# Substitutions in a minibinder against a DUF6894 domain-containing protein

The starting design was a 93-residue minibinder, modelled with its second helix lying against the target, a DUF6894 domain-containing protein. All structures and changes in binding described here were predicted, not measured.

Target sequence: MPRFFFHIRTRDGQLLKDPEGQECANLQVVEDDAMASAKEILAEGLLAGKPLLTGNSFEIFDERDVLVLEFPFSRAAEKPGARP

Starting design: GRIVLFIDVSAKGEELVRNAEKIADEIMAALRKEMKNEKEYRRARRSFQLLLAEGSSGSFSLTFKSRKDAEIFAKVLRKVLGDKVKVRVEEVQ

The two are predicted to dock like this:
């Protein structure tokens, strides 16, 4: 199963590397996990009273060190169908 | 209620960011021996790395589904960071 590295690009430009990566069957699974993880990180920040973390993003690389998905945390802050 | 690990980091964020990769590796190695839920491990690690990189904010919390997992994470943080961190686990209603 392909392995993907979920690095975090901070809003001030730092790259926080994922030292292990995780196996995902395909890019749809990668995107689903990025969404779920970003939602949990944002929820943790809100509960802790921290500034909003929506300015960060995942930069997800495959085993060949190719960027395959960029996922802004702001996408996890959107609620489909929740707004009138 | 929910189980909350409260974390206070006393070292400057710049110093912790400079060592973030080593710190993540040490945390991962220790947690792999005791914690079997890889998703919960990855979630907690990602949140911690990000808060360290945000730097000198000092305080934050992580929510866990079990007290056992929160206590494991707390022990690992004390082991890796020593006196640079204060941690406690509480159940919050």
């Amino acid at each position: 199963m392909p392995r993907f590295f979920f690095h975090i690009r901070t809003r001030d430009g730092q790259l926080l590397k994922d030292p292990e990566g995780q196996e995902c069957a395909n890019l749809q699974v990668v995107e689903d996990d990025a969404m779920a993880s970003a939602k949990e990180i944002l929820a943790e920040g809100l509960l802790a009273g921290k500034p909003l973390l929506t300015g960060n993003s995942f930069e997800i690389f495959d085993e060949r060190d190719v960027l395959v998905l960029e996922f802004p945390f702001s996408r996890a802050a959107e609620k489909p169908g929740a707004r009138p | 209620g929910r189980i909350v690990l409260f974390i206070d980091v006393s070292a400057k964020g710049e110093e912790l960011v400079r060592n973030a990769e080593k710190i993540a590796d040490e945390i991962m190695a220790a947690l792999r021996k005791e914690m079997k839920n890889e998703k919960e491990y990855r979630r907690a690690r990602r949140s911690f790395q990000l808060l360290l990189a945000e730097g000198s904010s000092g305080s934050f919390s992580l929510t866990f589904k079990s007290r056992k997992d929160a206590e494991i994470f707390a022990k690992v943080l004390r082991k890796v960071l020593g006196d640079k961190v204060k941690v406690r686990v509480e159940e919050v209603q």

From helix 2, binder R46 reached target F6, I8 and F58 and hydrogen-bonded to Q22 and S37, while binder L50 sat against target L16, L53 and N56. Binder R43 paired with E40 and E44 on a target helix. To one side, M28 and R32 of binder helix 1 met the target loop at P19 and E20; elsewhere, the backbone of T63 in binder strand 2 hydrogen-bonded to target E44.

## 1. R43→I + L50→K

In helix 2, R43 had formed salt bridges with target E40 and E44, and L50 had rested on target L16, L53 and N56. With these substitutions, the target was predicted to find the binder a far looser partner, and the starting design was retained. No reliable pose emerged. Placing a charge among hydrophobic side chains was a plausible cause, though the lysine was not tested alone.

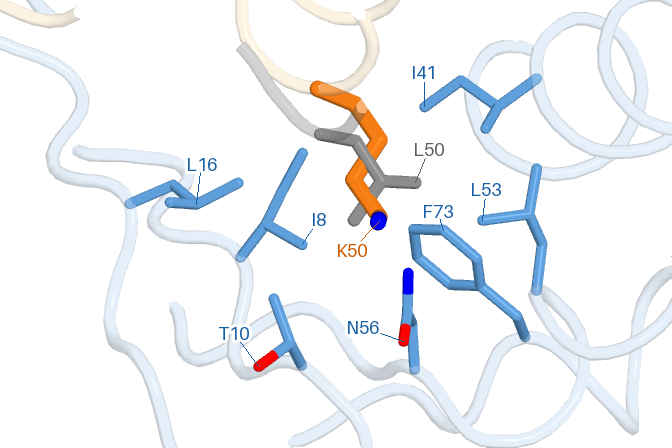
L50→K, with the old side chain gray, the new one orange, and target residues including I8, L16, L53 and F73 blue. Only one of the repeated predictions is pictured each time, with dashes for its possible hydrogen bonds; the text counts only contacts that most of the models share.

## 2. G55→S

Binder G55, in a loop, had no persistent contact with the target. With serine there, modelled binding was tighter, and this became the best design so far. The serine made no lasting contact either, but binder L50 now reached target F73, and binder L62 met target E44. Replacing a flexible glycine may have steadied the loop.

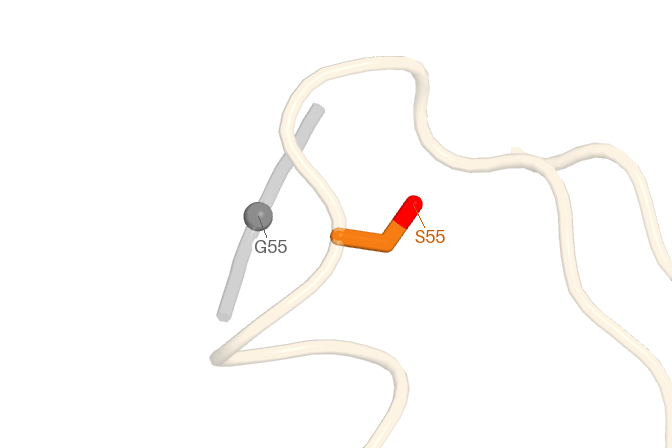
G55→S, with no target residue near enough to be drawn.

## 3. R45→F

R45 in helix 2 had formed a salt bridge with target D18. Phenylalanine was expected to strengthen the complex, and it was carried forward. The ring lay against target P19, while binder M28 and R42 gained contact with target E20. Aromatic rings stack well on proline, which probably outweighed the lost charge pair.

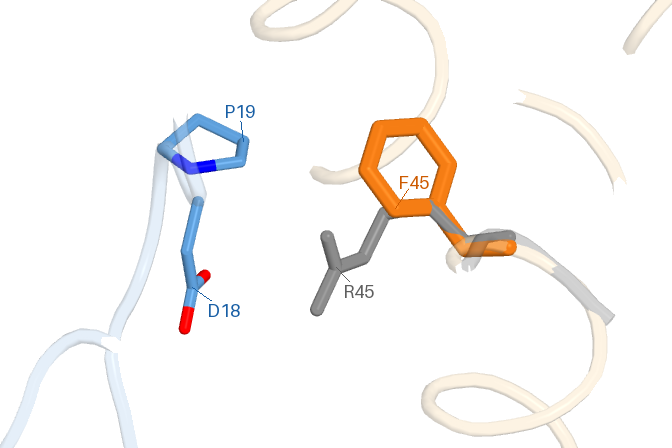
R45→F beside target D18 and P19.

## 4. S47→Q + L62→Y

S47 in helix 2 had grazed target I41 and E44, and L62 in strand 2 had leaned on that same glutamate. Built in together, the substitutions made a much looser predicted partner and were dropped. The glutamine hydrogen-bonded to the backbone of target I41 and the tyrosine to target E40, but binder L50 lost target N56 and F73, and binder L51 lost target K50. The larger side chains may have wedged the helix out of its seat.

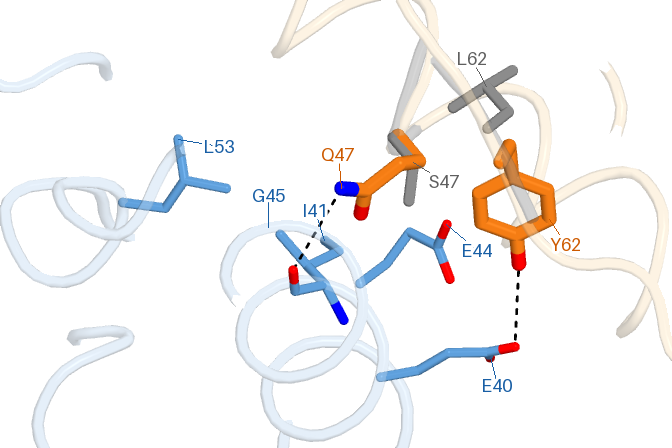
S47→Q + L62→Y near target E40, I41 and E44.

## 5. S47→A + L50→F

Binder S47 had only brushed target I41 and E44, whereas L50 had nestled among target I8, L16, L53, N56 and F73. In the model, this variant bound about as well as the best design so far, and it was not adopted. The phenylalanine picked up target T10, I41 and L52 while giving up L16 and L53. The pocket apparently had room for a larger hydrophobic group, at least with alanine at binder position 47.

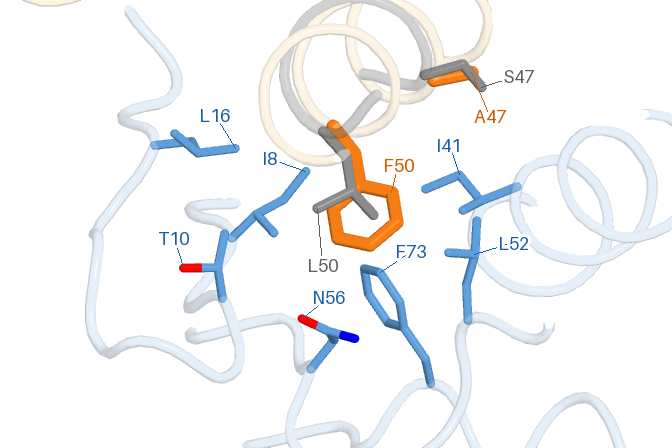
S47→A + L50→F with target I8, T10, I41, L52 and F73.

## 6. E54→P

E54, at the end of helix 2, had paired with target R11 and touched target L53. Proline was expected to weaken the complex and was left out. It made only glancing contact with target K50. It may have cost the old contacts without offering much in return, or distorted the end of the helix.

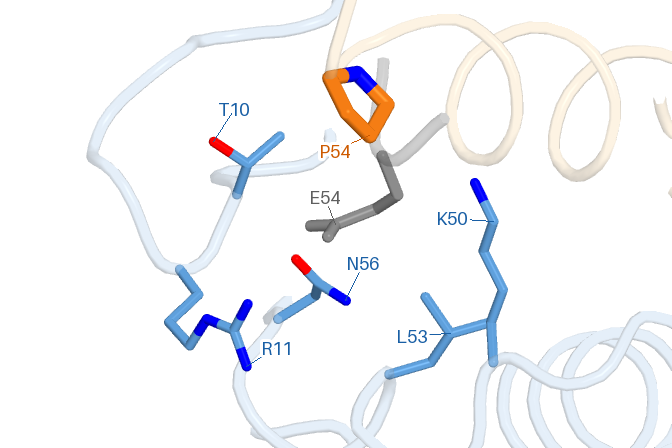
E54→P near target R11, K50 and L53.

## 7. R32→P + F45→L

R32 in helix 1 had formed a salt bridge with target E20, and F45 in helix 2 had covered target P19. With both replaced, the target was predicted to find a far looser partner, so neither substitution was kept. The binder could not be placed with confidence. Proline may have disrupted helix 1, and leucine may have been a poor stand-in for the ring, but their effects could not be separated.

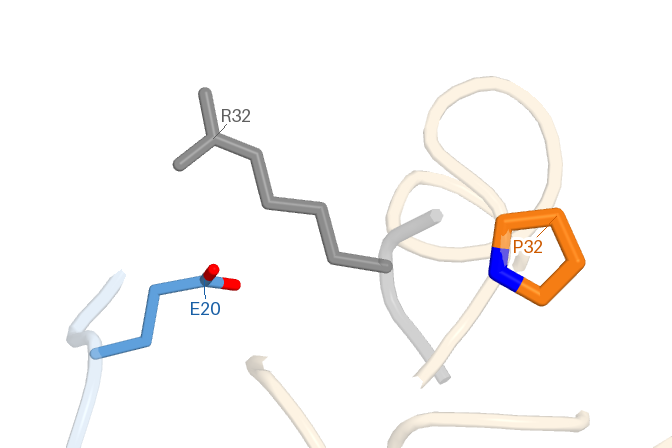
R32→P and target E20, with the variant laid onto the earlier design's pose.

## 8. D25→K + A44→K

D25 in helix 1 had skimmed target P19, and A44 in helix 2 had no regular partner. This pair bound more tightly in the model and joined the best design so far. Binder K25 and A24 settled against target P19, while binder K44 formed salt bridges with target E40 and E44. Binder R43 switched from target E40 to D33. Better charge matching along the acidic target helix was a likely contributor, although this variant alone could not apportion the gain.

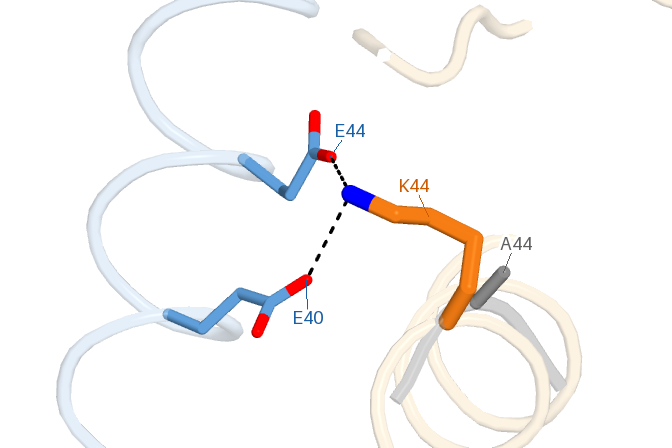
A44→K opposite target E40 and E44.

## 9. R46→V

Binder R46 had lain against target F6 and F58, hydrogen-bonded to Q22 and S37, and paired with D33. Valine was expected to weaken the complex greatly, and the arginine stayed. There was no dependable pose to inspect. A short, branched side chain presumably could neither reach the aromatic residues nor replace the polar bonds of the arginine tip.

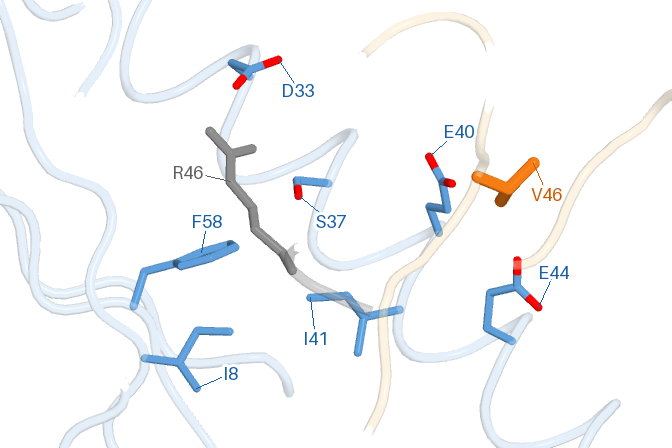
R46→V laid onto the earlier design's pose, near target D33, S37 and F58.

## 10. R42→N

R42 in helix 2 had contacted the target loop from E20 to Q22, pairing with the glutamate but also sitting near the positive charge of target R3. With asparagine, computed binding was about the same, and the substitution was not taken up. It lightly touched target D18, G21 and Q22. Relief from repulsion may have offset the lost attraction.

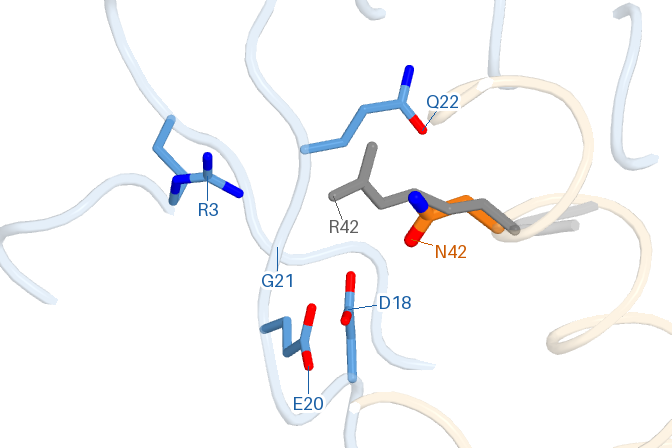
R42→N with target R3, E20, G21 and Q22.

## 11. A24→W

A24 in helix 1 had rested against target P19. Given tryptophan there, the target was predicted to find an essentially unchanged partner, so alanine remained. The tryptophan touched the same proline and gained no other partner, suggesting that its extra surface went largely unused.

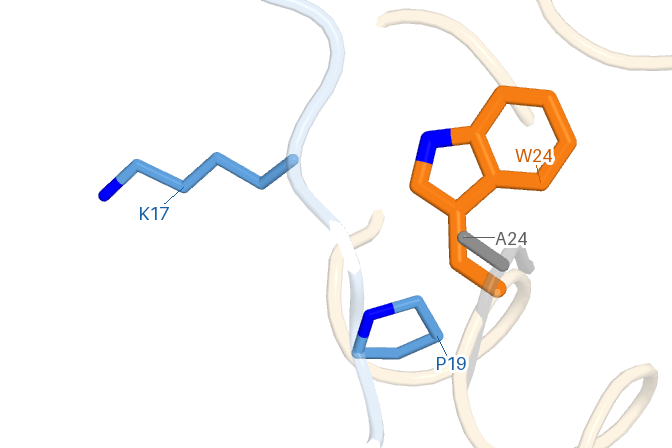
A24→W beside target K17 and P19.

## 12. K44→T

Binder K44 had bridged to target E40 and E44. Threonine was expected to weaken the complex and was rejected. It held no consistent contact with the target, and binder R43 returned to target E40. This single substitution supported the inference that a long, positive side chain at binder position 44 was useful in its own right.

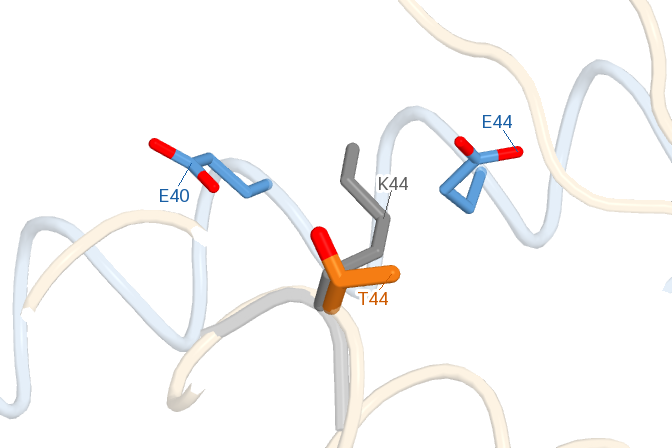
K44→T opposite target E40 and E44.

## 13. R43→G

Binder R43 had paired with target D33 and lain against S37. The glycine variant was modelled to bind much like the best design so far, which stayed in place. Glycine scarcely reached target E40, and binder R46 also lost its salt bridge to target D33. Despite its contacts, R43 seemed dispensable, which cast more suspicion on L50→K in the first variant.

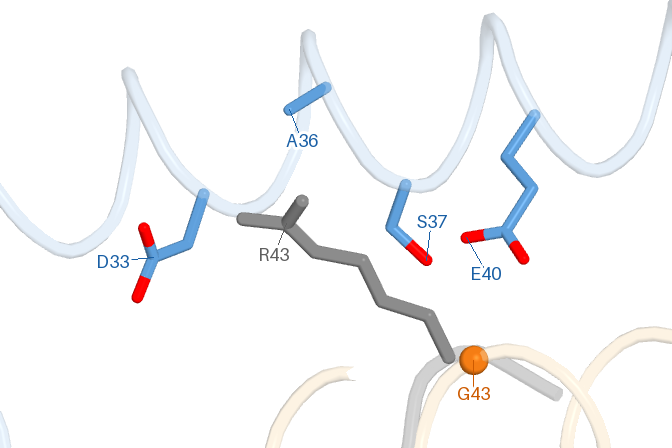
R43→G with target D33, A36, S37 and E40.

## 14. Y41→R + E54→I

In helix 2, Y41 had hydrogen-bonded to target E20, while E54 had paired with target R11 and touched L53. Together the substitutions were expected to strengthen the complex, and both were carried forward. The arginine formed a salt bridge with target E20, and the isoleucine lay against target K50. The new charge pair, nonpolar contact along the lysine, or both could have helped. The bridge to target R11 was evidently not essential.

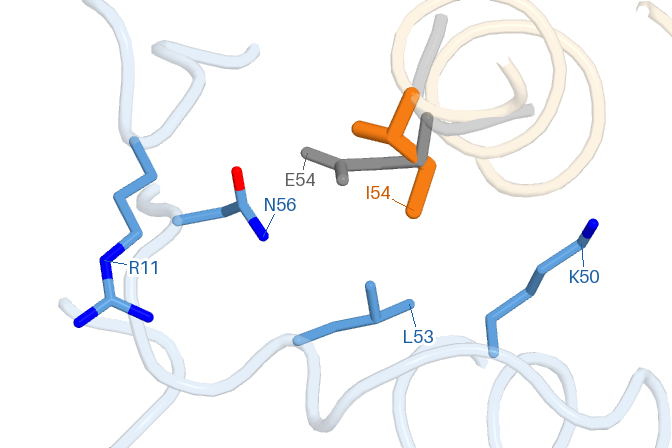
E54→I near target R11, K50 and L53.

## 15. L50→R + F60→L

Binder L50 had sat among target I8, L16 and N56, and F60 in strand 2 had just reached target K50. With these built in, the binder was a looser predicted partner, and the pair was discarded. The arginine hydrogen-bonded to target N56 but lay among hydrophobic I8, I41 and L53. The cost of burying a charge would fit both this and the earlier lysine variant, though each carried a second substitution.

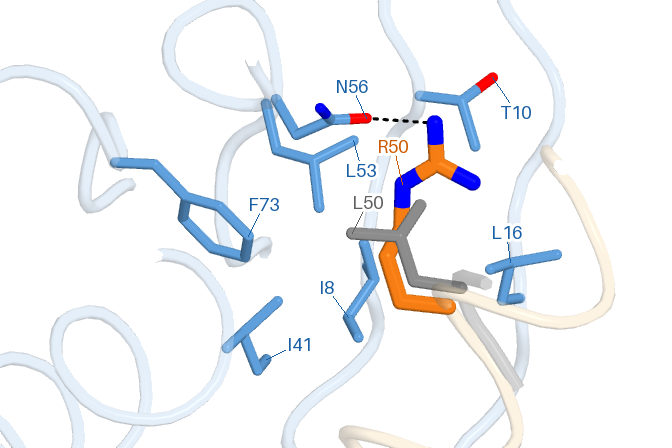
L50→R among target I8, I41, L53 and N56.

## 16. R43→Y + S55→D

Binder R43 had contacted target D33, S37 and E40, and S55 by now hydrogen-bonded to target K50. For this pair, predicted binding roughly matched the best design so far, and neither was kept. The tyrosine lay along the target helix and hydrogen-bonded to its D33, while the aspartate formed a salt bridge with target K50. These may simply have been even trades.

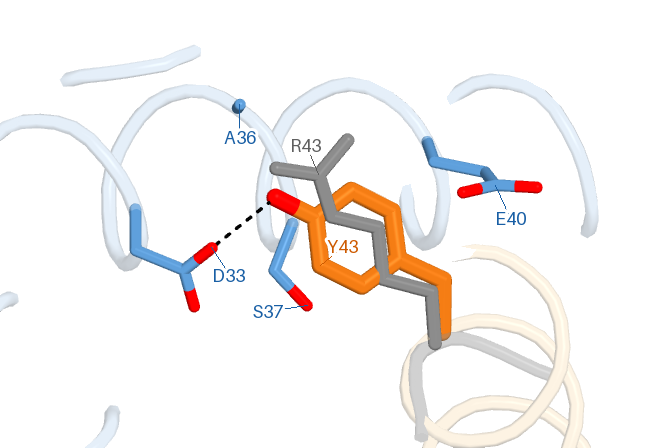
R43→Y with target D33, A36, S37 and E40.

## 17. E21→D + F45→T

E21 in helix 1 had paired with target K17, and binder F45 had covered target P19. The combination was expected to weaken the complex severely and was set aside. The aspartate exchanged the salt bridge for a hydrogen bond to the backbone of target K17, and the threonine made no stable contact. Uncovering the proline fitted the earlier results at binder position 45, although the shorter acid may have contributed.

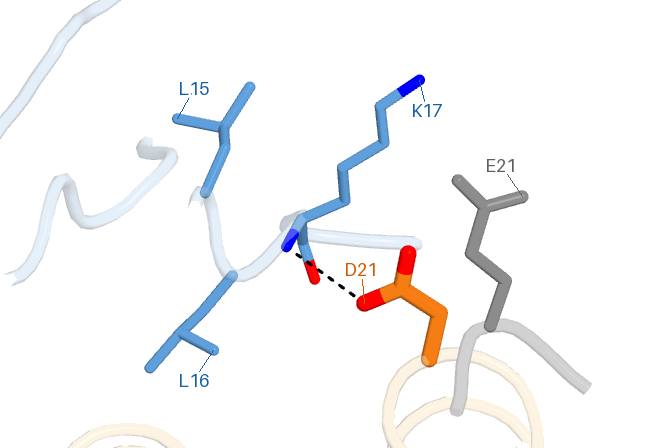
E21→D near target L15, L16 and K17.

## 18. R41→K

Binder R41 had formed a salt bridge with target E20. Lysine was expected to leave the strength of the complex about unchanged, and arginine was retained. The salt bridge survived, suggesting that either long, positive side chain would serve.

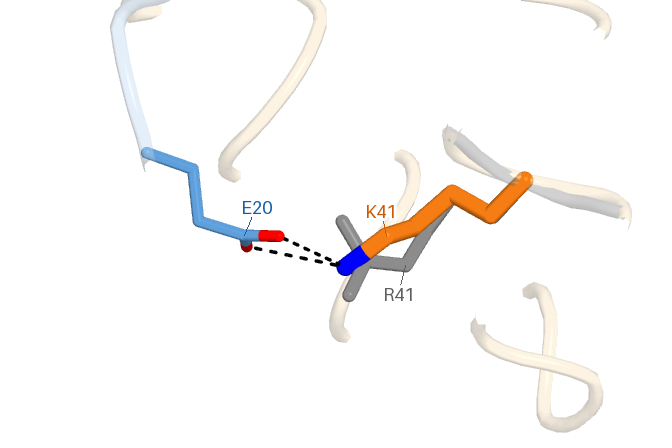
R41→K beside target E20.

## The best design and what the target wants

The best design overall was variant 14, carrying D25→K + Y41→R + A44→K + R45→F + E54→I + G55→S. It was predicted to bind far better than the start, with a confidently modelled interface.

Final design: GRIVLFIDVSAKGEELVRNAEKIAKEIMAALRKEMKNEKERRRKFRSFQLLLAISSSGSFSLTFKSRKDAEIFAKVLRKVLGDKVKVRVEEVQ

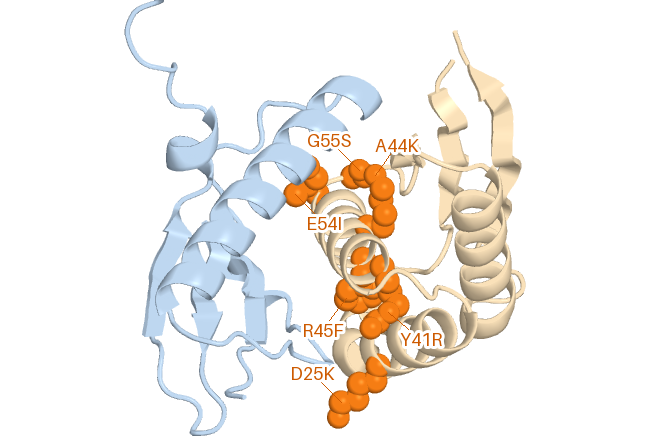
The final complex, with the target pale blue, the binder pale orange, and side chains that differ from the start as orange spheres.

The predictions favored an interface carried by binder helix 2. At its center, they favored arginine at position 46, reaching target F6 and F58 while bonding to Q22, D33 and S37, and a hydrophobic residue at position 50, facing target I8 and L16. Beside these, they preferred an aromatic ring at binder position 45 over target P19 and lysine at position 44 toward the acidic target helix. Serine was preferred to glycine at binder position 55. Lysine at 25, a positive residue at 41 facing target E20, and isoleucine at 54 were favored only as members of pairs, while positions 24, 42 and 43 tolerated change.

The predictions argued against shortening binder R46 or K44 and against proline at 54. With less certainty, because the substitutions came in pairs, they also disfavored positive charge at 50, loss of the ring at 45, proline at 32, and added bulk at 47 and 62 together.